How can an antibody grip a surface where small greasy patches lie among lysines and polar side chains? That is the problem posed by this site on an HTH cro/C1-type domain-containing protein, where a binder must cover nonpolar atoms while leaving charges and hydrogen-bonding groups satisfied. All structures and binding outcomes here are computed predictions, not laboratory measurements.

Target sequence: MIKLTRLKEMIAEKGQTYKKCAAVIHVSPQTFTKKMHGSSMFGIEEANNLGDFLGMTGKEKIDIFLS

Starting antibody Fv: VH: QVQLVQSGAEVKKPGSSVKVSCKASGGSIDKFPVGWVRQAPGQGLEWVGSVDAFLDEINYARKFQGRVTITADKSSNIAYMELTSLRFEDTAVYYCARIDLGSDDDDSDKDSVILDVWGQGTTVTVSS VL: QSALTQPPSASGSPGQSVTISCTGTYNDSEKLNYVSWYQQHAGKVPKLMIFEDSKRPSGVPDRFSGSKSGNTASLTVSGLQAEDEADYYCSSYDSDLEDVVFGGGTKLTVL

Predicted structure:
């Protein structure tokens, strides 16, 4: 299960916006909202690119996206 | 399963404010955005705005910017819409609705806003 | 106001088919997003009938169908029944306005 609450917290901690995060993974802002609610899955490349954009360590990526 | 129950009818004077509540049951309001739609007598549906209590995101329709405040209280499971500086043309039924952002198909480049569960509506009458 | 245009009325006899159109009014730089359709009986709350152009929620009869071609969405009601008499609204997300928009509504009369 993706740890969506933790992901939300990291986006805020890094001073990022959902619109910017959506652009990084090449989805619309509404599609990003859908993924953040768990109604749609992050693809592997999307999760990796978002994690890199937010400065996640490999451990953090595993903990958040691959639990 | 999710139900939305709204506060009762209101009669207001011009220039005053109204705050309508929308209590969710059968689901938590941090699991779905809540939208607000109004309908004046004999007229069509009109978007007012929305709140996403999980993402702390709020949207106001351009027509209402500056007069509307939409909030959510996760602890009480209630969303609110407050409209200020009321005019006669604000007389309407105000609905809250659950927003479903669509299927889990990520390949679409199209956006979707789906109002799949509706509150019963709150009649607001503005008269002098 | 609304960027979606619907005919103000439509009618048909029981057993016939009726199609209600919903056309986007801003067409050069805009793409018509997914369309939803709502049914509203007099004095009642709206009910979702179609979403994502053509999908039906559970419990909506398959005689209600939706389609979209270009900038025009259509709701078709086949096998028309008396209880289908209602107002019908299309809705879409307008990416330029960053708002949900509704069509003006179509009053469907069953003759």
């Amino acid at each position: 299960m993706i740890k969506l609450t933790r992901l939300k917290e990291m986006i805020a901690e890094k001073g990022q916006t959902y619109k910017k995060c959506a652009a990084v993974i090449h989805v619309s802002p509404q599609t990003f909202t859908k993924k953040m609610h768990g109604s749609s899955m992050f693809g592997i490349e999307e999760a990796n690119n978002l994690g890199d954009f937010l400065g996640m360590t490999g451990k953090e990526k595993i903990d958040i996206f691959l639990s | 399963q999710v139900q939305l129950v709204q506060s009762g009818a209101e009669v207001k004077k011009p220039g005053s404010s109204v705050k309508v509540s929308c209590k969710a049951s059968g689901g938590s309001i941090d699991k779905f955005p809540v939208g607000w739609v109004r309908q004046a007598p004999g007229q069509g549906l009109e978007w007012v705005g929305s709140v996403d209590a999980f993402l702390d995101e709020i949207n106001y329709a351009r027509k209402f910017q500056g007069r509307v405040t939409i909030t959510a209280d996760k602890s009480s499971n209630i969303a609110y819409m407050e409209l200020t500086s009321l005019r006669f043309e604000d007389t309407a039924v105000y609905y809250c609705a659950r927003i479903d952002l669509g299927s889990d198909d990520d390949d679409s480049d199209k956006d979707s806003v789906i109002l799949d569960v509706w509150g019963q509506g709150t009649t607001v009458t503005v008269s002098s | 106001q609304s960027a979606l245009t619907q005919p103000p009325s439509a009618s048909g006899s029981p057993g016939q088919s009726v199609t209600i159109s919903c056309t986007g009014t801003y067409n050069d730089s805009e793409k018509l997003n997914y369309v939803s359709w709502y049914q509203q009986h007099a004095g009642k709350v709206p009910k979702l009938m179609i979403f994502e152009d053509s999908k039906r929620p559970s419990g909506v009869p398959d005689r209600f169908s939706g389609s979209k071609s270009g900038n025009t969405a259509s709701l078709t009601v086949s096998g028309l029944q008396a209880e289908d008499e209602a107002d019908y609204y299309c809705s879409s997300y307008d990416s330029d306005l960053e708002d949900v928009v509704f069509g003006g509504g179509t009053k469907l009369t069953v003759l």

Numbering is sequential along each chain, with no antibody scheme. Residues marked heavy or light are the binder's, and each trial is compared with the best design so far.

True or false: three heavy substitutions, F to R at position 32, L to V at 55 and S to A at 112, strengthen predicted binding.

Result: False; predicted binding gets far weaker. In the starting design, heavy L55 in CDR-H2 nestles against target Y18, T33 and M36, and its backbone hydrogen-bonds to Y18. Heavy F32 grazes target H37, and the backbone of heavy S112 bonds to target Q30. The variant cannot be placed reliably on the target. Valine may be too short for its patch, but the blame cannot be divided.

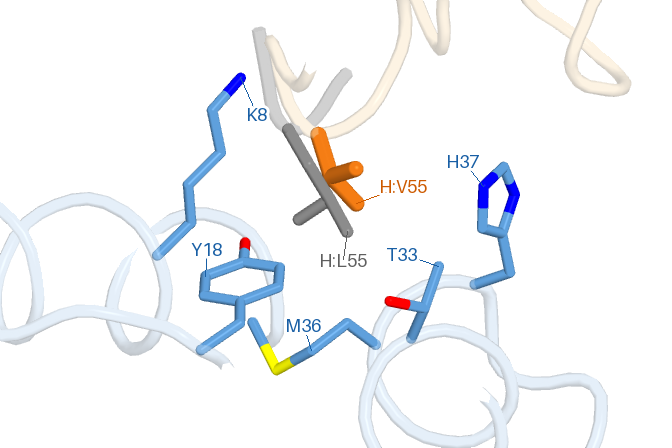
Heavy L to V at position 55 near target Y18, T33 and M36, with the old side chain gray, the new one orange and target residues blue. Only one of the repeated predictions is pictured each time, with dashes for its possible hydrogen bonds; the text follows the consensus of the predictions, so the two can differ.

Is L to P at heavy position 55 a predicted gain or loss for binding?

Result: Seemingly a large loss. This substitution alone leaves no dependable binding pose. Proline lacks leucine's reach toward target Y18, T33 and M36, and it also constrains the backbone and removes its NH, any of which could unsettle the loop.

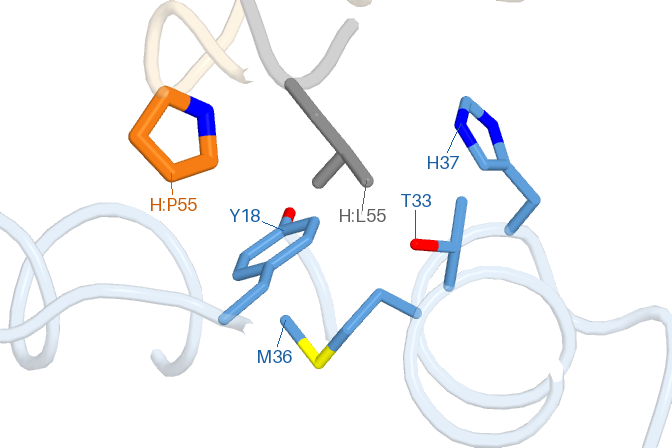
Heavy L to P at position 55 beside target Y18, T33, M36 and H37.

Is a variant with L to P at heavy position 101, Y to L at light 93 and E to D at light 98 worth pursuing?

Result: No, it is predicted to bind worse. Heavy L101 in CDR-H3 rests against target T33 and K34, whereas proline meets target S39 instead. In CDR-L3, light 93 loses target Q30, and the shorter acid at light 98 loses the salt bridge to target K19. Heavy D52 also stops pressing against target H37. Any of these losses could contribute.

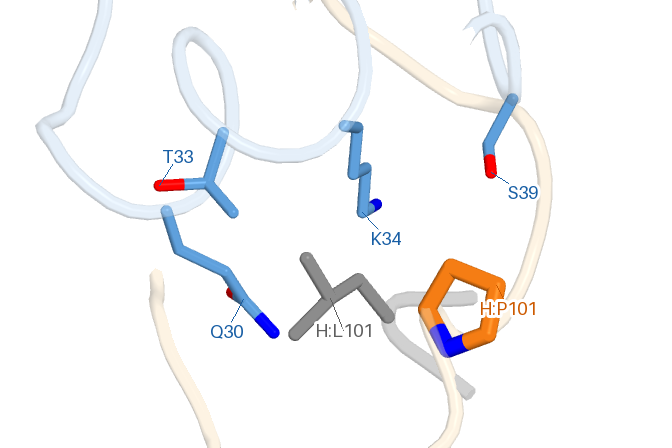
Heavy L to P at position 101 with target Q30, T33, K34 and S39.

Are P to L at heavy position 33, L to P at heavy 101 and Y to L at light 93 together enhancing, neutral or detrimental for predicted affinity?

Result: About neutral, so none is kept. Leucine at heavy 33 lies against target H37, which proline only brushes. Heavy P101 holds target K34 but not T33, light 93 again loses target Q30, and the backbone bonds from heavy K31 to target H37 and heavy L55 to target Y18 disappear. The new histidine contact may offset these losses, though unlike the previous trial, this one also retains light E98.

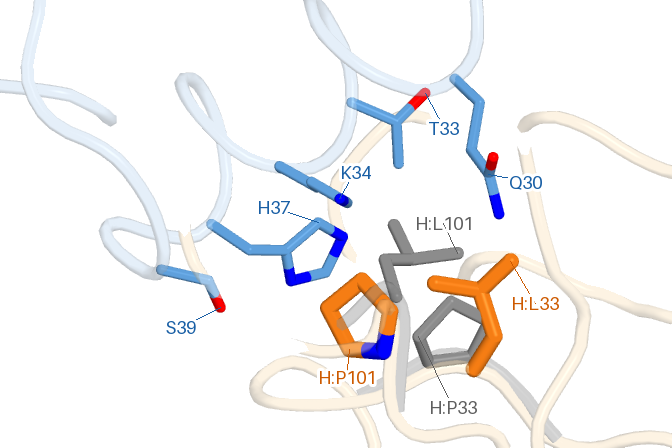
Heavy L to P at position 101 and P to L at 33, with target T33, K34 and H37.

Statement: D to S at heavy position 52, L to T at heavy 101 and Y to W at light 93 would impair recognition. True?

Result: True, predicted recognition is severely impaired. Heavy D52 both touches and hydrogen-bonds to target H37, heavy L101 covers target T33 and K34, and light Y93 meets target Q30. With all three replaced, no convincing complex emerges. Serine may fall short of the histidine and threonine offers less greasy surface, but neither is tested alone.

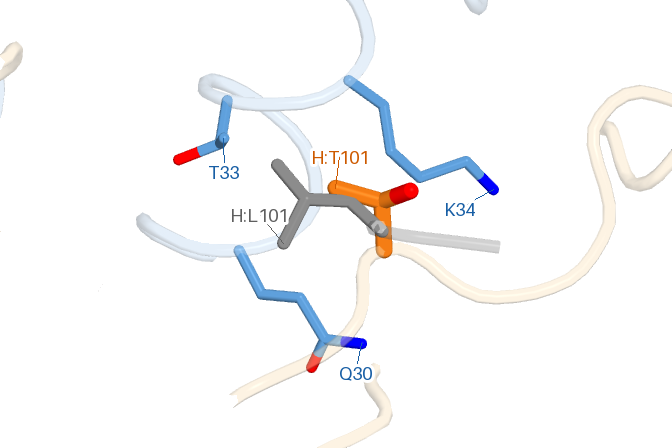
Heavy L to T at position 101 near target Q30, T33 and K34.

True or false: E to R at light position 30 strengthens predicted binding.

Result: False; predicted binding is essentially unchanged, and glutamate stays. Neither side chain at this CDR-L1 position keeps hold of the target, which probably explains why reversing the charge matters so little.

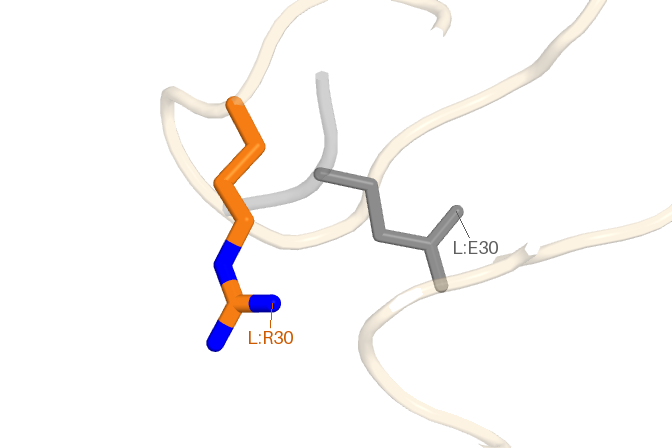
Light E to R at position 30, with no target residue close enough to draw.

Does L to T at heavy position 55 look like a gain or a loss?

Result: A predicted loss. Threonine still touches target Y18 but gives up the backbone bond to it and the contacts with target T33 and M36. Neighboring heavy F54 also slips off target H37. A short, partly polar side chain apparently cannot span the patch that leucine covers.

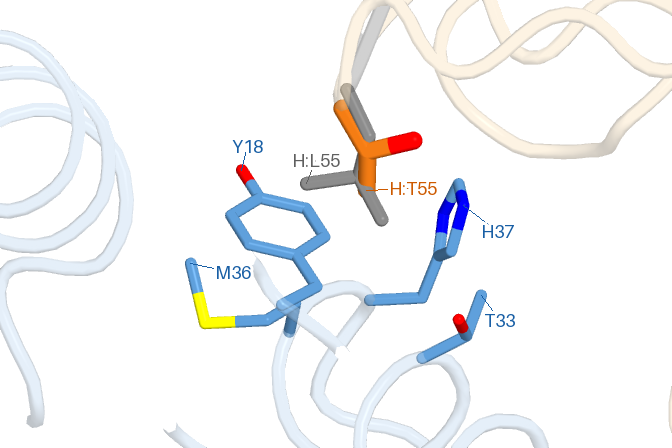
Heavy L to T at position 55 with target Y18, T33, M36 and H37.

Is D to G at heavy position 104 worth pursuing for binding?

Result: Yes, it is predicted to bind better and becomes the best design so far. The aspartate only skims target S39 and S40, and the glycine only skims target K34, so direct contacts do not explain the gain. Glycine may let CDR-H3 bend more favorably, or ease repulsion within this very acidic loop.

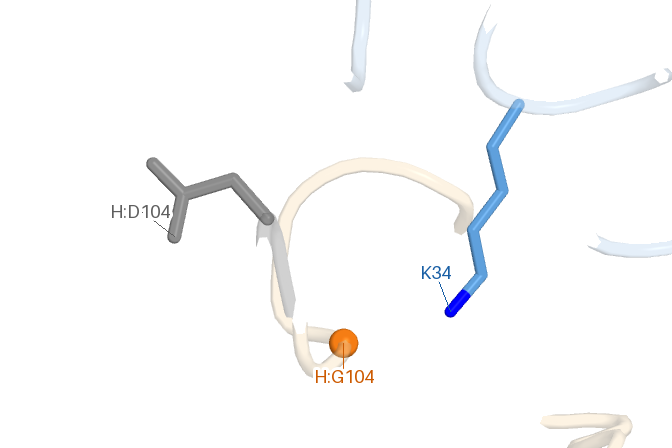
Heavy D to G at position 104 near target K34, with the earlier binder overlaid on the variant's pose.

How would you classify the combined effect of heavy P to L at position 33, I to V at 58 and S to Q at 112?

Result: Enhancing for predicted affinity, and all three join heavy G104 in the best design so far. Heavy L33 settles against target H37, where proline has no lasting contact. Heavy 112 goes from grazing target Q30 to bonding with it through the backbone, while heavy 58 stays out of contact. The gain comes despite losing the backbone bonds of heavy K31 to target H37 and heavy L55 to target Y18, and a heavy L101 contact with target H37. Leucine covering the histidine ring is a plausible cause, but no substitution is isolated.

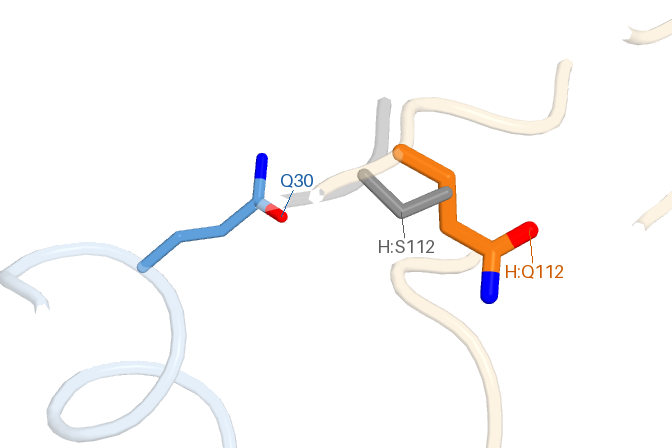
Heavy S to Q at position 112 beside target Q30.

Statement: L to E at heavy position 55, D to I at heavy 106 and Y to F at light 93 would impair recognition. True?

Result: True, predicted recognition suffers greatly, and no trustworthy pose remains. In the best design so far, heavy D106 has no stable contact and light Y93 only brushes target Q30, while heavy L55 covers target Y18, T33 and M36. A charge on that largely nonpolar patch is the likeliest cause, consistent with the other trials at heavy 55.

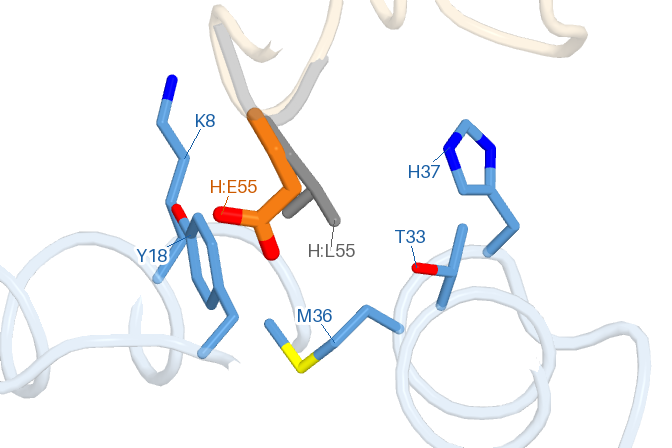
Heavy L to E at position 55 near target Y18, T33 and M36, with the variant overlaid on the earlier design's pose.

True or false: heavy F to Y at position 32, L to R at 33 and D to N at 56 strengthen predicted binding.

Result: False; predicted binding gets much weaker. Either aromatic at heavy 32 merely grazes target H37. Arginine at heavy 33 abandons that histidine and just reaches target T33, while neutral asparagine at heavy 56 forfeits the salt bridge to target K8. Adding a positive charge and removing a negative one probably suits this lysine-rich site poorly.

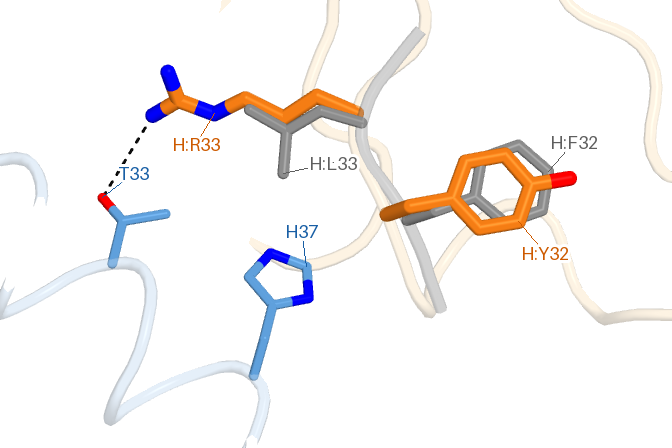
Heavy L to R at position 33 and F to Y at 32, with target T33 and H37.

Would you call D to S at heavy position 107 a gain or a loss?

Result: Seemingly neither; the prediction is a wash, and aspartate stays. Neither residue engages the target steadily, so this particular CDR-H3 charge appears dispensable.

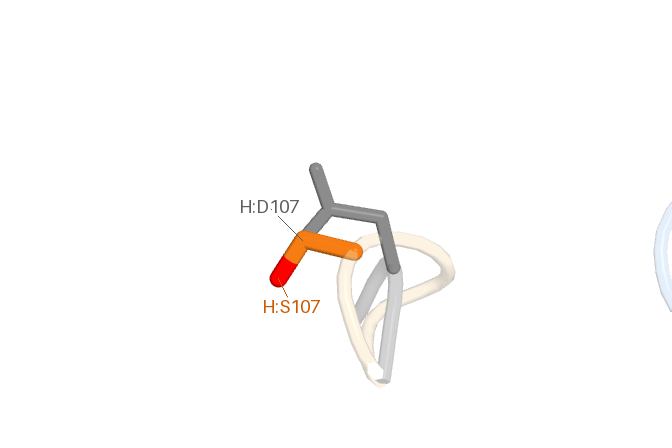
Heavy D to S at position 107, with no target residue within drawing range.

Is a variant with G to M at heavy position 104, D to E at heavy 105 and Y to E at light 93 worth pursuing?

Result: No, it is predicted to bind far worse. In the best design so far, the heavy G104 backbone hydrogen-bonds to target S40 and to the backbone of target S39, while heavy D105 leans on target M41 and bonds to its backbone. Methionine touches S39 without those bonds, and glutamate loses M41, suggesting a close fit with little room for longer side chains. Light 93 still grazes target Q30, but light E98 loses its salt bridge to target K19, which may also contribute.

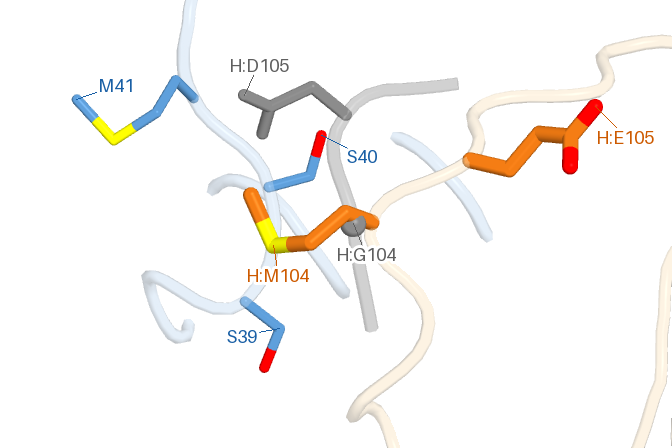
Heavy G to M at position 104 and D to E at 105, with target S39, S40 and M41.

Is Y to S at light position 93 enhancing, neutral or detrimental?

Result: Detrimental to predicted affinity. Tyrosine makes only glancing contact with target Q30, and serine makes no steady contact. The salt bridge from light E98 to target K19 also goes, so the ring may help by holding CDR-L3 in position.

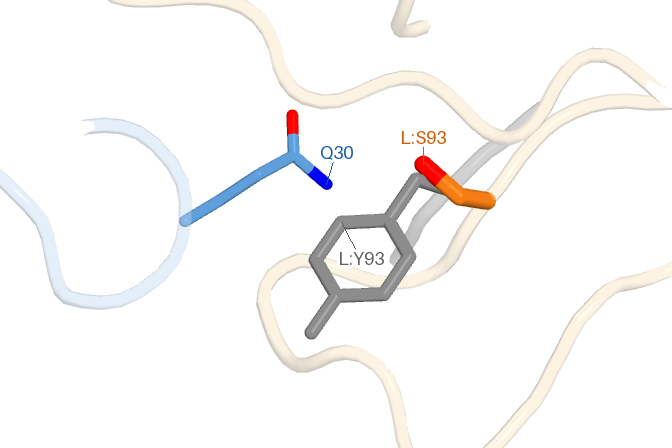
Light Y to S at position 93 beside target Q30.

Statement: heavy D to Y at position 30, F to T at 54 and D to L at 105 would impair recognition. True?

Result: True, predicted recognition falls sharply. The heavy F54 ring spreads across target L4, T5, K8 and H37. Threonine keeps the backbone bond to K8 and the H37 contact but leaves the rest uncovered. Leucine at heavy 105 loses target M41 and lacks aspartate's hydrogen-bonding side chain. Heavy L33 also leaves target H37, while heavy 30 only skims it before and after. The changes at heavy 54 and 105 are both plausible causes.

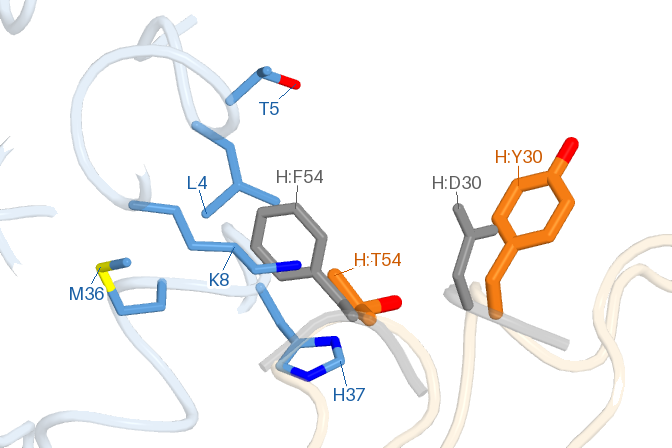
Heavy F to T at position 54 and D to Y at 30, with target L4, T5, K8 and H37.

True or false: S to D at heavy position 108 strengthens predicted binding.

Result: False; predicted binding stays about the same, and serine remains. Neither residue holds the target. Heavy D106 now sits near the like-charged target E46, with no evident net cost.

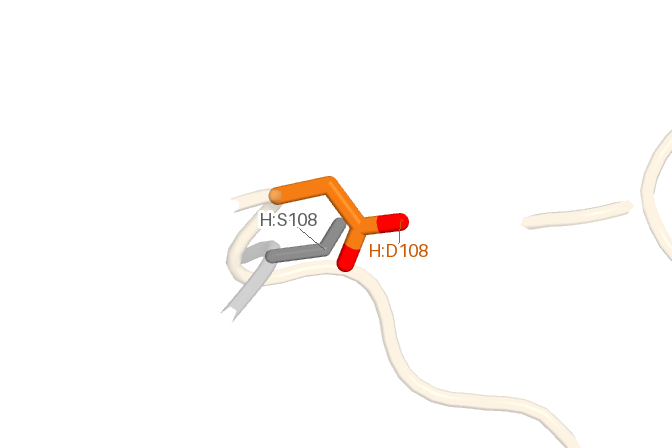
Heavy S to D at position 108, with no target residue near enough to show.

The best design overall carries four heavy substitutions: P to L at position 33, I to V at 58, D to G at 104 and S to Q at 112. Its interface is modelled with confidence, and it is predicted to bind far better than the starting design.

Final sequence: VH: QVQLVQSGAEVKKPGSSVKVSCKASGGSIDKFLVGWVRQAPGQGLEWVGSVDAFLDEVNYARKFQGRVTITADKSSNIAYMELTSLRFEDTAVYYCARIDLGSGDDDSDKDQVILDVWGQGTTVTVSS VL: QSALTQPPSASGSPGQSVTISCTGTYNDSEKLNYVSWYQQHAGKVPKLMIFEDSKRPSGVPDRFSGSKSGNTASLTVSGLQAEDEADYYCSSYDSDLEDVVFGGGTKLTVL

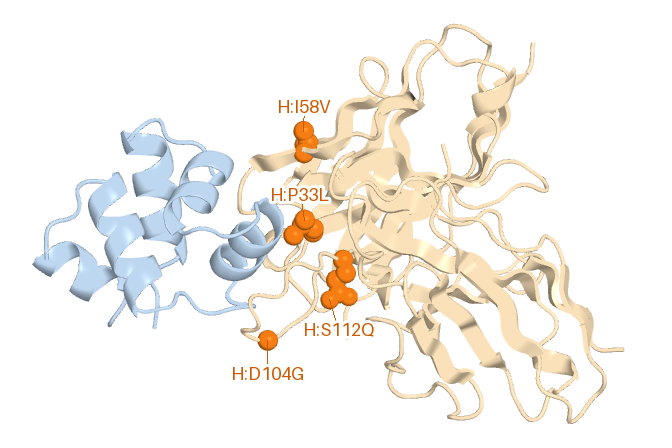
The final complex, with the target pale blue, the binder pale orange and side chains that differ from the start as orange spheres.

What does this target want from a binder? Against its helices, the predictions favor sizable nonpolar side chains: leucine at heavy 55 on target Y18, T33 and M36, phenylalanine at heavy 54 on target L4, T5, K8 and H37, and leucines at heavy 33 on target H37 and heavy 101 on target Q30, T33 and K34. Around these they favor well-placed acids, with heavy D56 at target K8, light E98 at target K19, heavy D52 at target H37 and heavy D111 at target S28. Along the target loop from S39 to M41, they favor glycine at heavy 104 and a short aspartate at heavy 105.

Single substitutions support heavy L55, heavy G104 and light Y93 most directly; the rest is inferred from contacts and combined changes. The predictions argue against shortening or charging heavy 55, shrinking heavy 54 or light 93, lengthening heavy 104 and 105, and breaking the salt bridges. Charge changes at positions without target contact, such as light 30 and heavy 107 and 108, are expected to do little.